# Recognizing a charged, helical surface on an LpdD-like protein

A surface that mixes charged and greasy side chains poses a double problem. A binder must cover the nonpolar patches closely enough to exclude water, yet leave the neighboring lysines and glutamates either solvated or paired. Here that surface is a largely helical site on an LpdD-like chaperone-like domain-containing protein from Clostridium, and the binder is a nanobody of 122 residues.

Target sequence, possibly a single domain of the protein: MIQINRKLNRIEIQLVAFDMGKDICIILTGGEAHLGSVTIGIQDYSPETFPIGTHKEYVITEMLGEILKKRYSGNFAICCGIHLDNITKEEISDITSLSCQMVEEMCLQLKMKE

Starting nanobody: QVQLVESGGGSVQPGESLRLSCQASGRDFTIIRMAWYRQAPGKQRELVARIFGGSIISYGDSAWGRFTISRDNTRNTVYLQMTSLNVEDTAVYYCNGFIVDEDSEDFGDEYWGRGTQVTVSS

Residues are numbered sequentially along each chain, without an antibody numbering scheme. All structures and changes in binding come from a computer model's assessment of each variant, and none is measured.

In the starting complex, the binder's Arg33 and Arg50 form salt bridges with target Glu62, and Arg50 also pairs with Glu66. Binder Asp28 pairs with target Lys89, and binder Asp109 with target Lys56. Nonpolar residues from all three binding loops, CDR1 to CDR3, lie among these ion pairs. Each trial makes a swap in the binder and compares it with the reference, the best design so far, which is initially the starting nanobody.

## CDR2 along the helix bearing target Glu62 and Glu66

The binder bearing Ser58Tyr is predicted to underperform the reference by a wide margin. The original serine, in CDR2, rests against target Glu66. The tyrosine variant has no reliable pose, so its contacts cannot be described. A plausible inference is that a phenol ring is too large for a spot beside the glutamate that binder Arg50 engages. The serine stays.

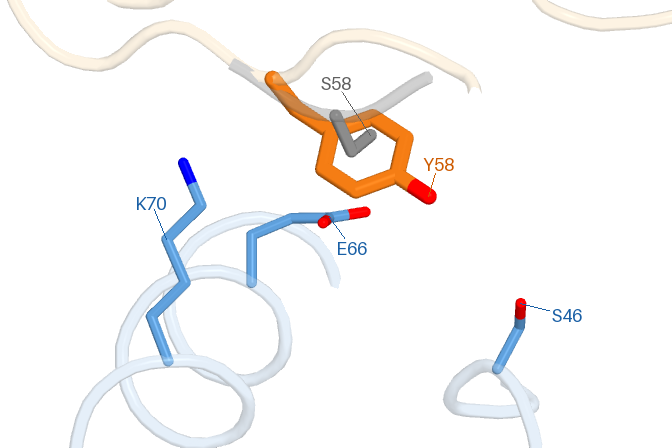
Ser58Tyr near target Ser46, Glu66 and Lys70, with the old side chain in gray, the new one in orange and target residues in blue. Only one of the repeated predictions is pictured each time, with dashes for its possible hydrogen bonds; a bond that most other predictions lack is treated as absent in the text.

After Phe52Met, the predicted affinity for the target is much lower. The CDR2 phenylalanine lies against target Glu62 and Met63, whereas the methionine variant cannot be placed with confidence. Both side chains are hydrophobic, but a flexible thioether chain probably cannot reproduce the broad, rigid face that the ring presents to the helix. The phenylalanine is kept.

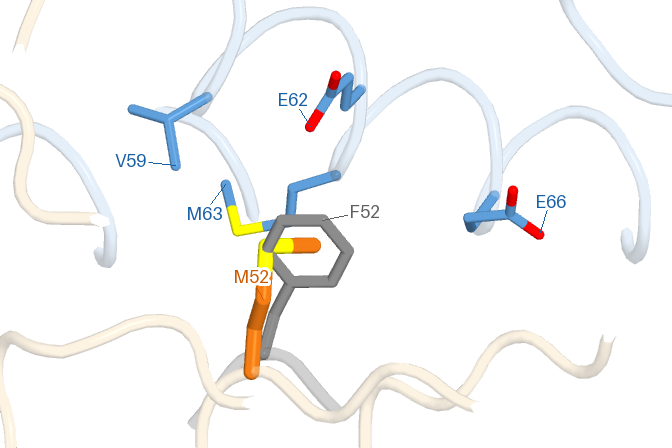
Phe52Met, with the variant laid onto the earlier design's pose, beside target Val59, Glu62, Met63 and Glu66.

## CDR3 around target Lys56

All told, the Phe98Val variant is expected to bind the target more weakly. In CDR3, Phe98 spans target Lys56, Tyr58 and Val59, while valine reaches only Val59. The short, branched side chain preserves the nonpolar character but appears to leave the rest of the patch uncovered. The reference is unchanged.

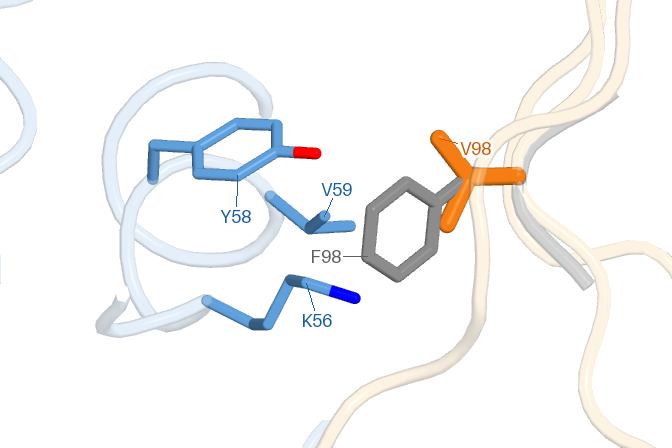
Phe98Val with target Lys56, Tyr58 and Val59.

The binder bearing Asp106Arg underperforms the reference in the prediction. This CDR3 aspartate packs against target Lys56 and hydrogen-bonds to its backbone, although it also sits near the like charge of target Glu57. Reversing the charge might seem attractive, but the arginine forms no salt bridge and only grazes target Ile87 and Ile92. Binder Gly108 also loses its backbone hydrogen bond to Lys56, which suggests that the long cation disturbs the loop. The swap is dropped.

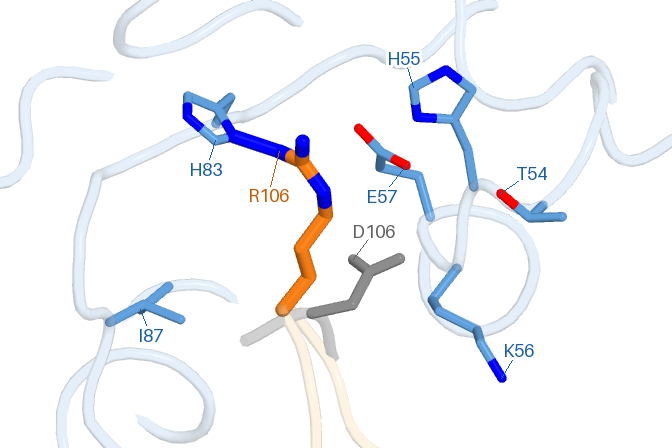
Asp106Arg among target Thr54, His55, Lys56, Glu57, His83 and Ile87.

After Phe98Met, the computed affinity is lower. Methionine keeps contact with target Tyr58 and Val59 but, like valine, gives up Lys56. An aromatic face can lie along a lysine's hydrocarbon chain while touching other neighbors, and neither aliphatic replacement seems broad enough to do the same. Phe98 remains.

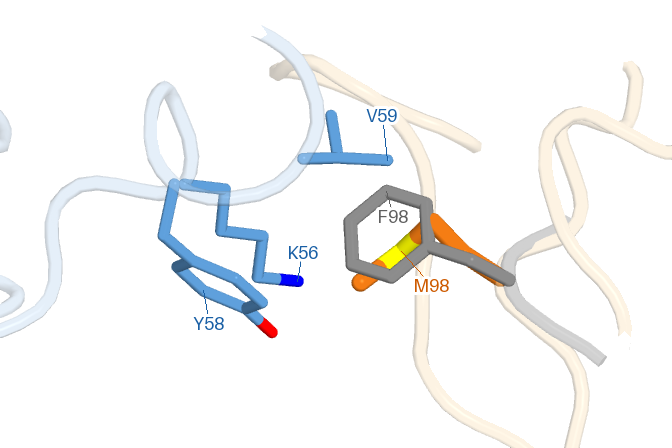
Phe98Met with target Lys56, Tyr58 and Val59.

## The target Ser93 helix and the faces of CDR2 and CDR3

The Gly53Gln variant is predicted to bind the target more strongly. The CDR2 glycine makes no lasting contact. Glutamine reaches the helix carrying target Ser93, where it hydrogen-bonds to the backbone and side chain of Ser93 and to Ser97, and packs against Ser93 and Thr96. An amide that both donates and accepts hydrogen bonds is a natural partner for this hydroxyl-rich surface. The variant becomes the reference.

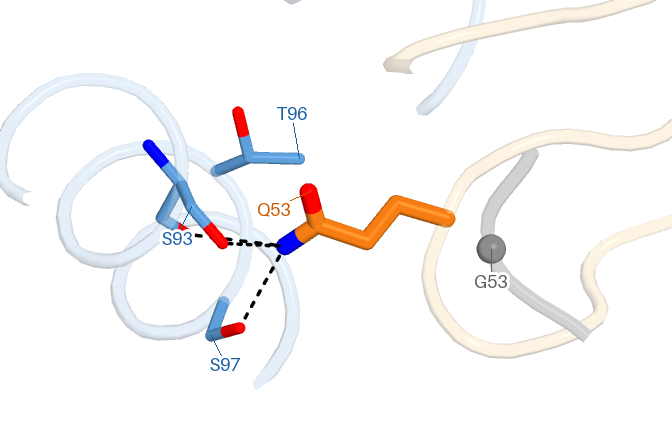
Gly53Gln with target Ser93, Thr96 and Ser97.

The binder bearing Asp106Asn performs much like the reference in the model. Aspartate in this reference rests against target Lys56, and asparagine does the same. Because the two have nearly the same shape, the result suggests that the negative charge brings little net benefit or penalty. The aspartate is retained.

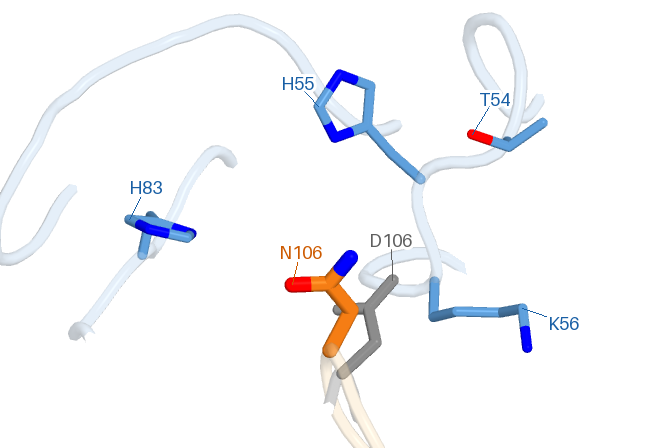
Asp106Asn near target Thr54, His55, Lys56 and His83.

After Phe98Gly, the predicted affinity is far lower. The swap removes the entire side chain that covers target Lys56, Tyr58 and Val59, and no dependable pose emerges. Valine and methionine preserve part of that coverage and cost less, so the series suggests that filling this patch matters. Glycine may also loosen the loop. The swap is not kept.

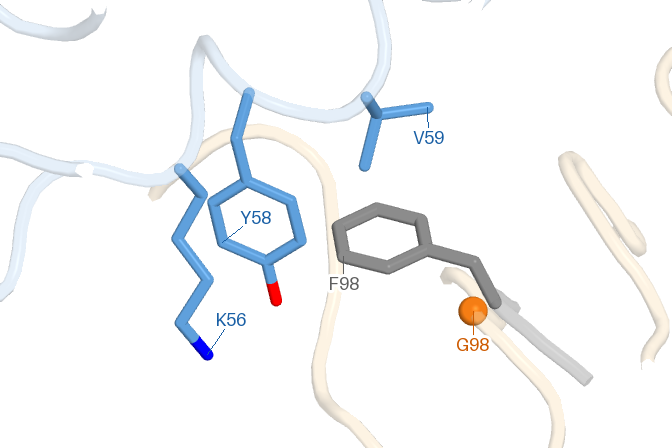
Phe98Gly with target Lys56, Tyr58 and Val59.

All told, the Ser58Gly variant is computed to bind more strongly. Serine packs against target Glu66, which glycine scarcely touches, and the surrounding contacts rearrange. Binder Arg50 now packs against target Glu62, framework Asp61 hydrogen-bonds to target Ser46, and binder Asp28 gains a backbone hydrogen bond to target Lys89. Meanwhile binder Gln53 loses its bonds to target Ser97 and the Ser93 backbone, along with its packing on Thr96.

No single contact explains the net gain. Taken with the tyrosine result, it suggests that less bulk at binder position 58 lets the nanobody settle more favorably. This variant, carrying Gly53Gln + Ser58Gly, is the new reference.

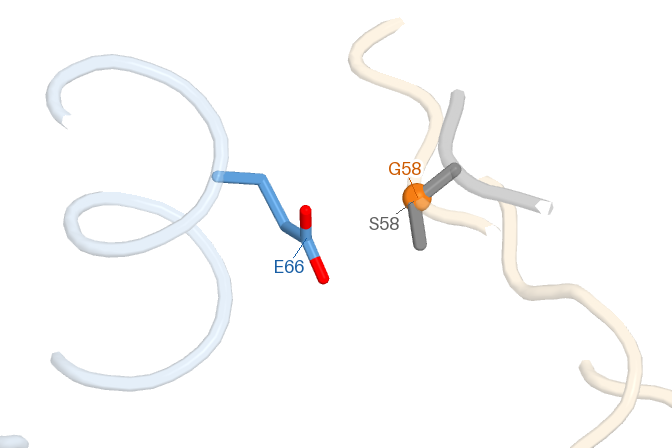
Ser58Gly beside target Glu66.

## Target Glu62 and the CDR3 contacts near target Glu57

The binder bearing Arg33Gly is predicted to fall far short of the reference. The CDR1 arginine forms a salt bridge with target Glu62, and glycine offers no stable contact in its place. Binder Glu110 also loses its hydrogen bond and packing with target Tyr58. The arginine may therefore both pair with the carboxylate and help organize nearby residues, a role that Arg50 apparently cannot fill alone. Arg33 stays.

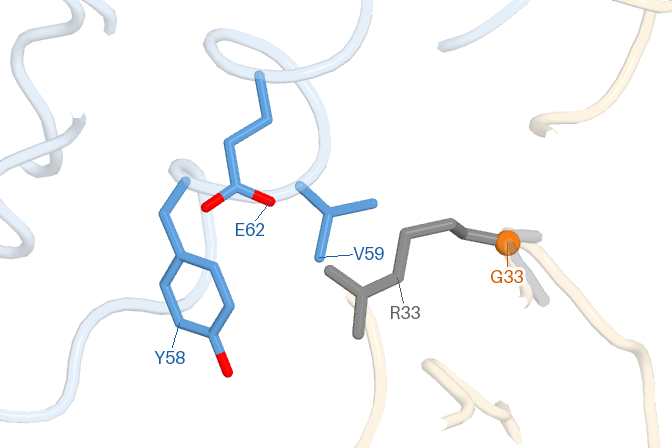
Arg33Gly with target Tyr58, Val59 and Glu62.

After Phe107Val, the modelled affinity drops sharply. This CDR3 phenylalanine nestles among target Ile82, Ile92 and Ile95 and against Lys56 and Glu57. Valine merely brushes target Tyr58, and the binder shifts position. Binder Ile32 leaves target Val59, Asp106 leaves target Lys56, and Asp28 loses its backbone hydrogen bond to target Lys89. Such widespread losses suggest that the ring anchors the whole pose, and it is retained.

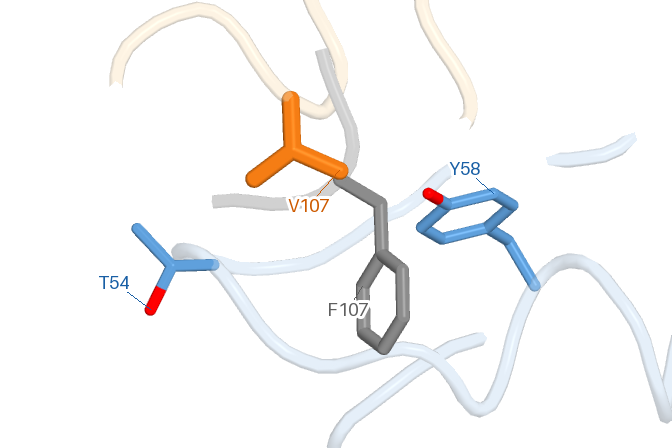
Phe107Val, with the old binder laid onto the new pose, near target Thr54 and Tyr58.

The Phe107Leu variant is also expected to bind far more weakly. Leucine is closer than valine to phenylalanine in size, yet the model finds no convincing arrangement for the complex. Hydrophobicity alone seems insufficient among the target's isoleucines, where the ring's length and flat shape probably matter. The reference stands.

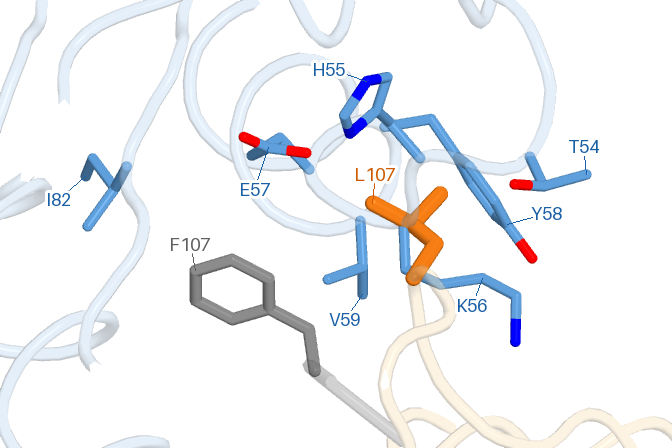
Phe107Leu, with the variant laid onto the earlier design's pose, near target His55, Lys56, Glu57, Tyr58, Val59 and Ile82.

The binder bearing Asp106Arg, now made in the Gly53Gln + Ser58Gly background, is predicted to underperform the reference severely. Aspartate again lies against target Lys56 and near Glu57, but this time the arginine variant has no trustworthy pose. The direction agrees with the earlier trial and fits a poor tolerance for a bulky cation beside Lys56, although the contacts do not explain the larger penalty. The swap is again discarded.

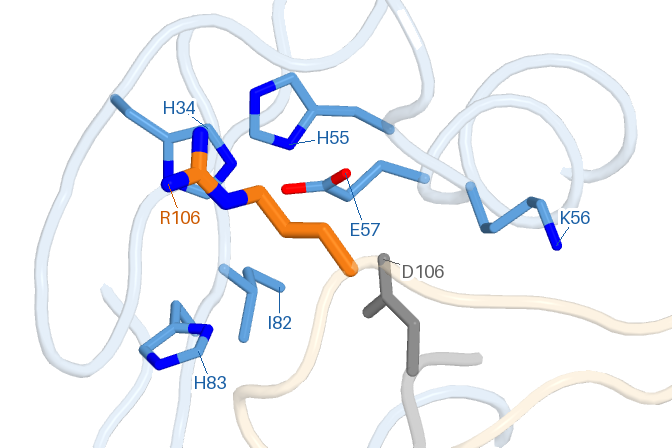
Asp106Arg, with the variant laid onto the earlier design's pose, near target His34, His55, Lys56, Glu57, Ile82 and His83.

## CDR1 and CDR3 around target Ile87 and Lys89

After Phe29Gly, the predicted affinity is about the same. Both phenylalanine and glycine at this CDR1 position make only glancing contact with target Lys89, so this ring seems to add little to the interface. Neighboring binder Asp28 loses its salt bridge and backbone hydrogen bond to Lys89 without an evident cost, perhaps because water competes well for such contacts. The reference keeps Phe29.

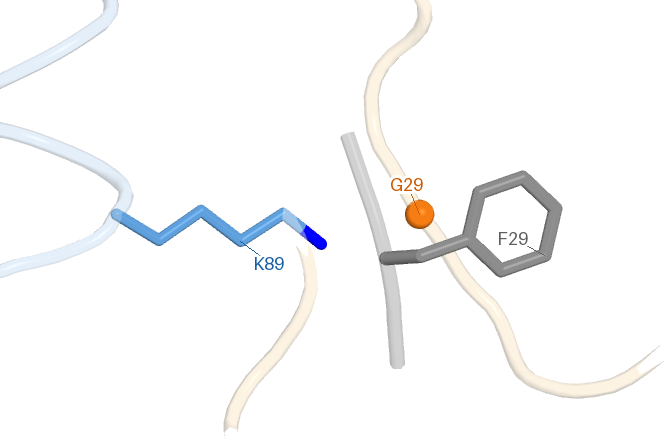
Phe29Gly beside target Lys89.

All told, the Thr30Ile variant binds the target more strongly in the prediction. The CDR1 threonine hardly reaches target Lys89, whereas isoleucine packs against both Lys89 and Ser93. The larger nonpolar side chain plausibly gains by covering the lysine's hydrocarbon stem. Binder Phe52 adds contact with target Val59, and Gln53 regains its packing and backbone hydrogen bond at target Ser93, although Asp28 loses its backbone hydrogen bond to Lys89. The swap joins the reference.

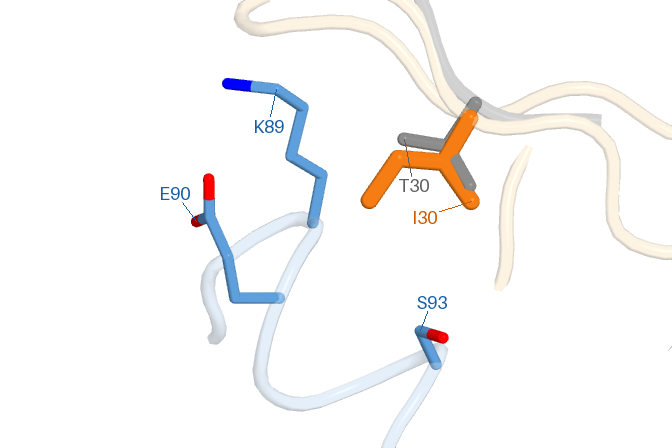
Thr30Ile with target Lys89, Glu90 and Ser93.

The binder bearing Asp106Gly is predicted to perform like the reference. Glycine gives up the aspartate's packing and hydrogen bond at target Lys56 and lightly touches target Ile87 and Ile92. It also removes the like charge near target Glu57, so loss and relief may cancel. Since both glycine and asparagine are tolerated, the penalty for arginine probably reflects what arginine adds more than what it replaces. Asp106 is kept.

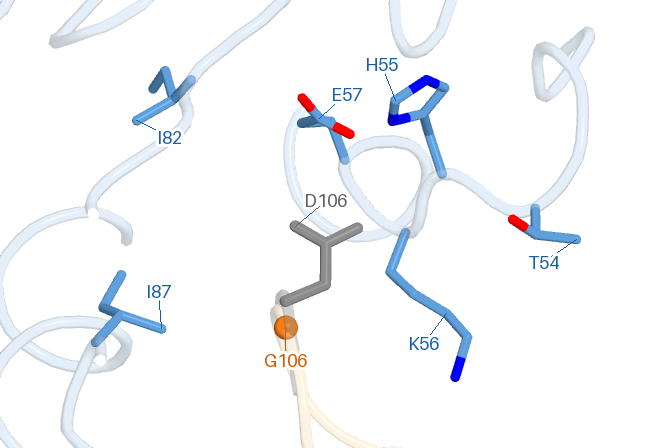
Asp106Gly among target Thr54, His55, Lys56, Glu57, Ile82 and Ile87.

## The assembled interface

The best design carries Thr30Ile + Gly53Gln + Ser58Gly. It is predicted to bind far better than the starting nanobody, and its interface is modelled with confidence. In this complex, binder Gln53 makes all its earlier contacts with target Ser93, Thr96 and Ser97.

Final nanobody: QVQLVESGGGSVQPGESLRLSCQASGRDFIIIRMAWYRQAPGKQRELVARIFQGSIIGYGDSAWGRFTISRDNTRNTVYLQMTSLNVEDTAVYYCNGFIVDEDSEDFGDEYWGRGTQVTVSS

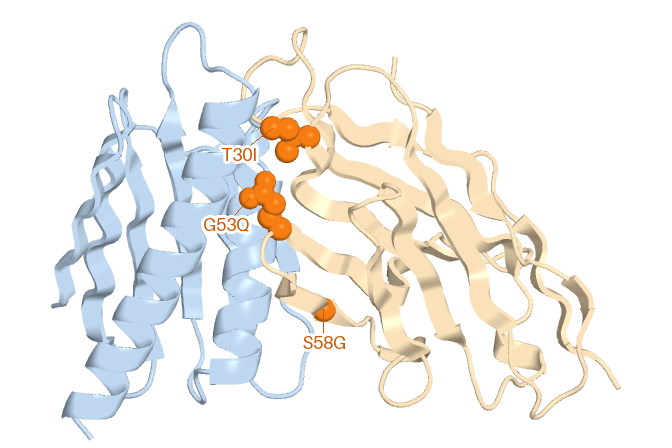
The whole final complex, with the target in pale blue, the binder in pale orange and the side chains that differ from the start as orange spheres.

The predictions favor a binder built around aromatic rings and a well-placed cation. Phenylalanine is preferred at binder position 107 among target Ile82, Ile92 and Ile95, at 98 across target Lys56, Tyr58 and Val59, and at 52 against target Val59, Glu62 and Met63. Binder Arg33 supplies the positive charge for target Glu62, alongside Arg50, which is not varied here.

Around this core, the predictions favor a nonpolar isoleucine at binder position 30 against target Lys89, a hydrogen-bonding glutamine at 53 for target Ser93 and Ser97, and glycine at 58 beside target Glu66. Binder position 29 tolerates glycine, and 106 tolerates asparagine or glycine. The changes they disfavor are aliphatic substitutes for the three core rings, glycine at 33 or 98, a bulky ring at 58 and arginine at 106.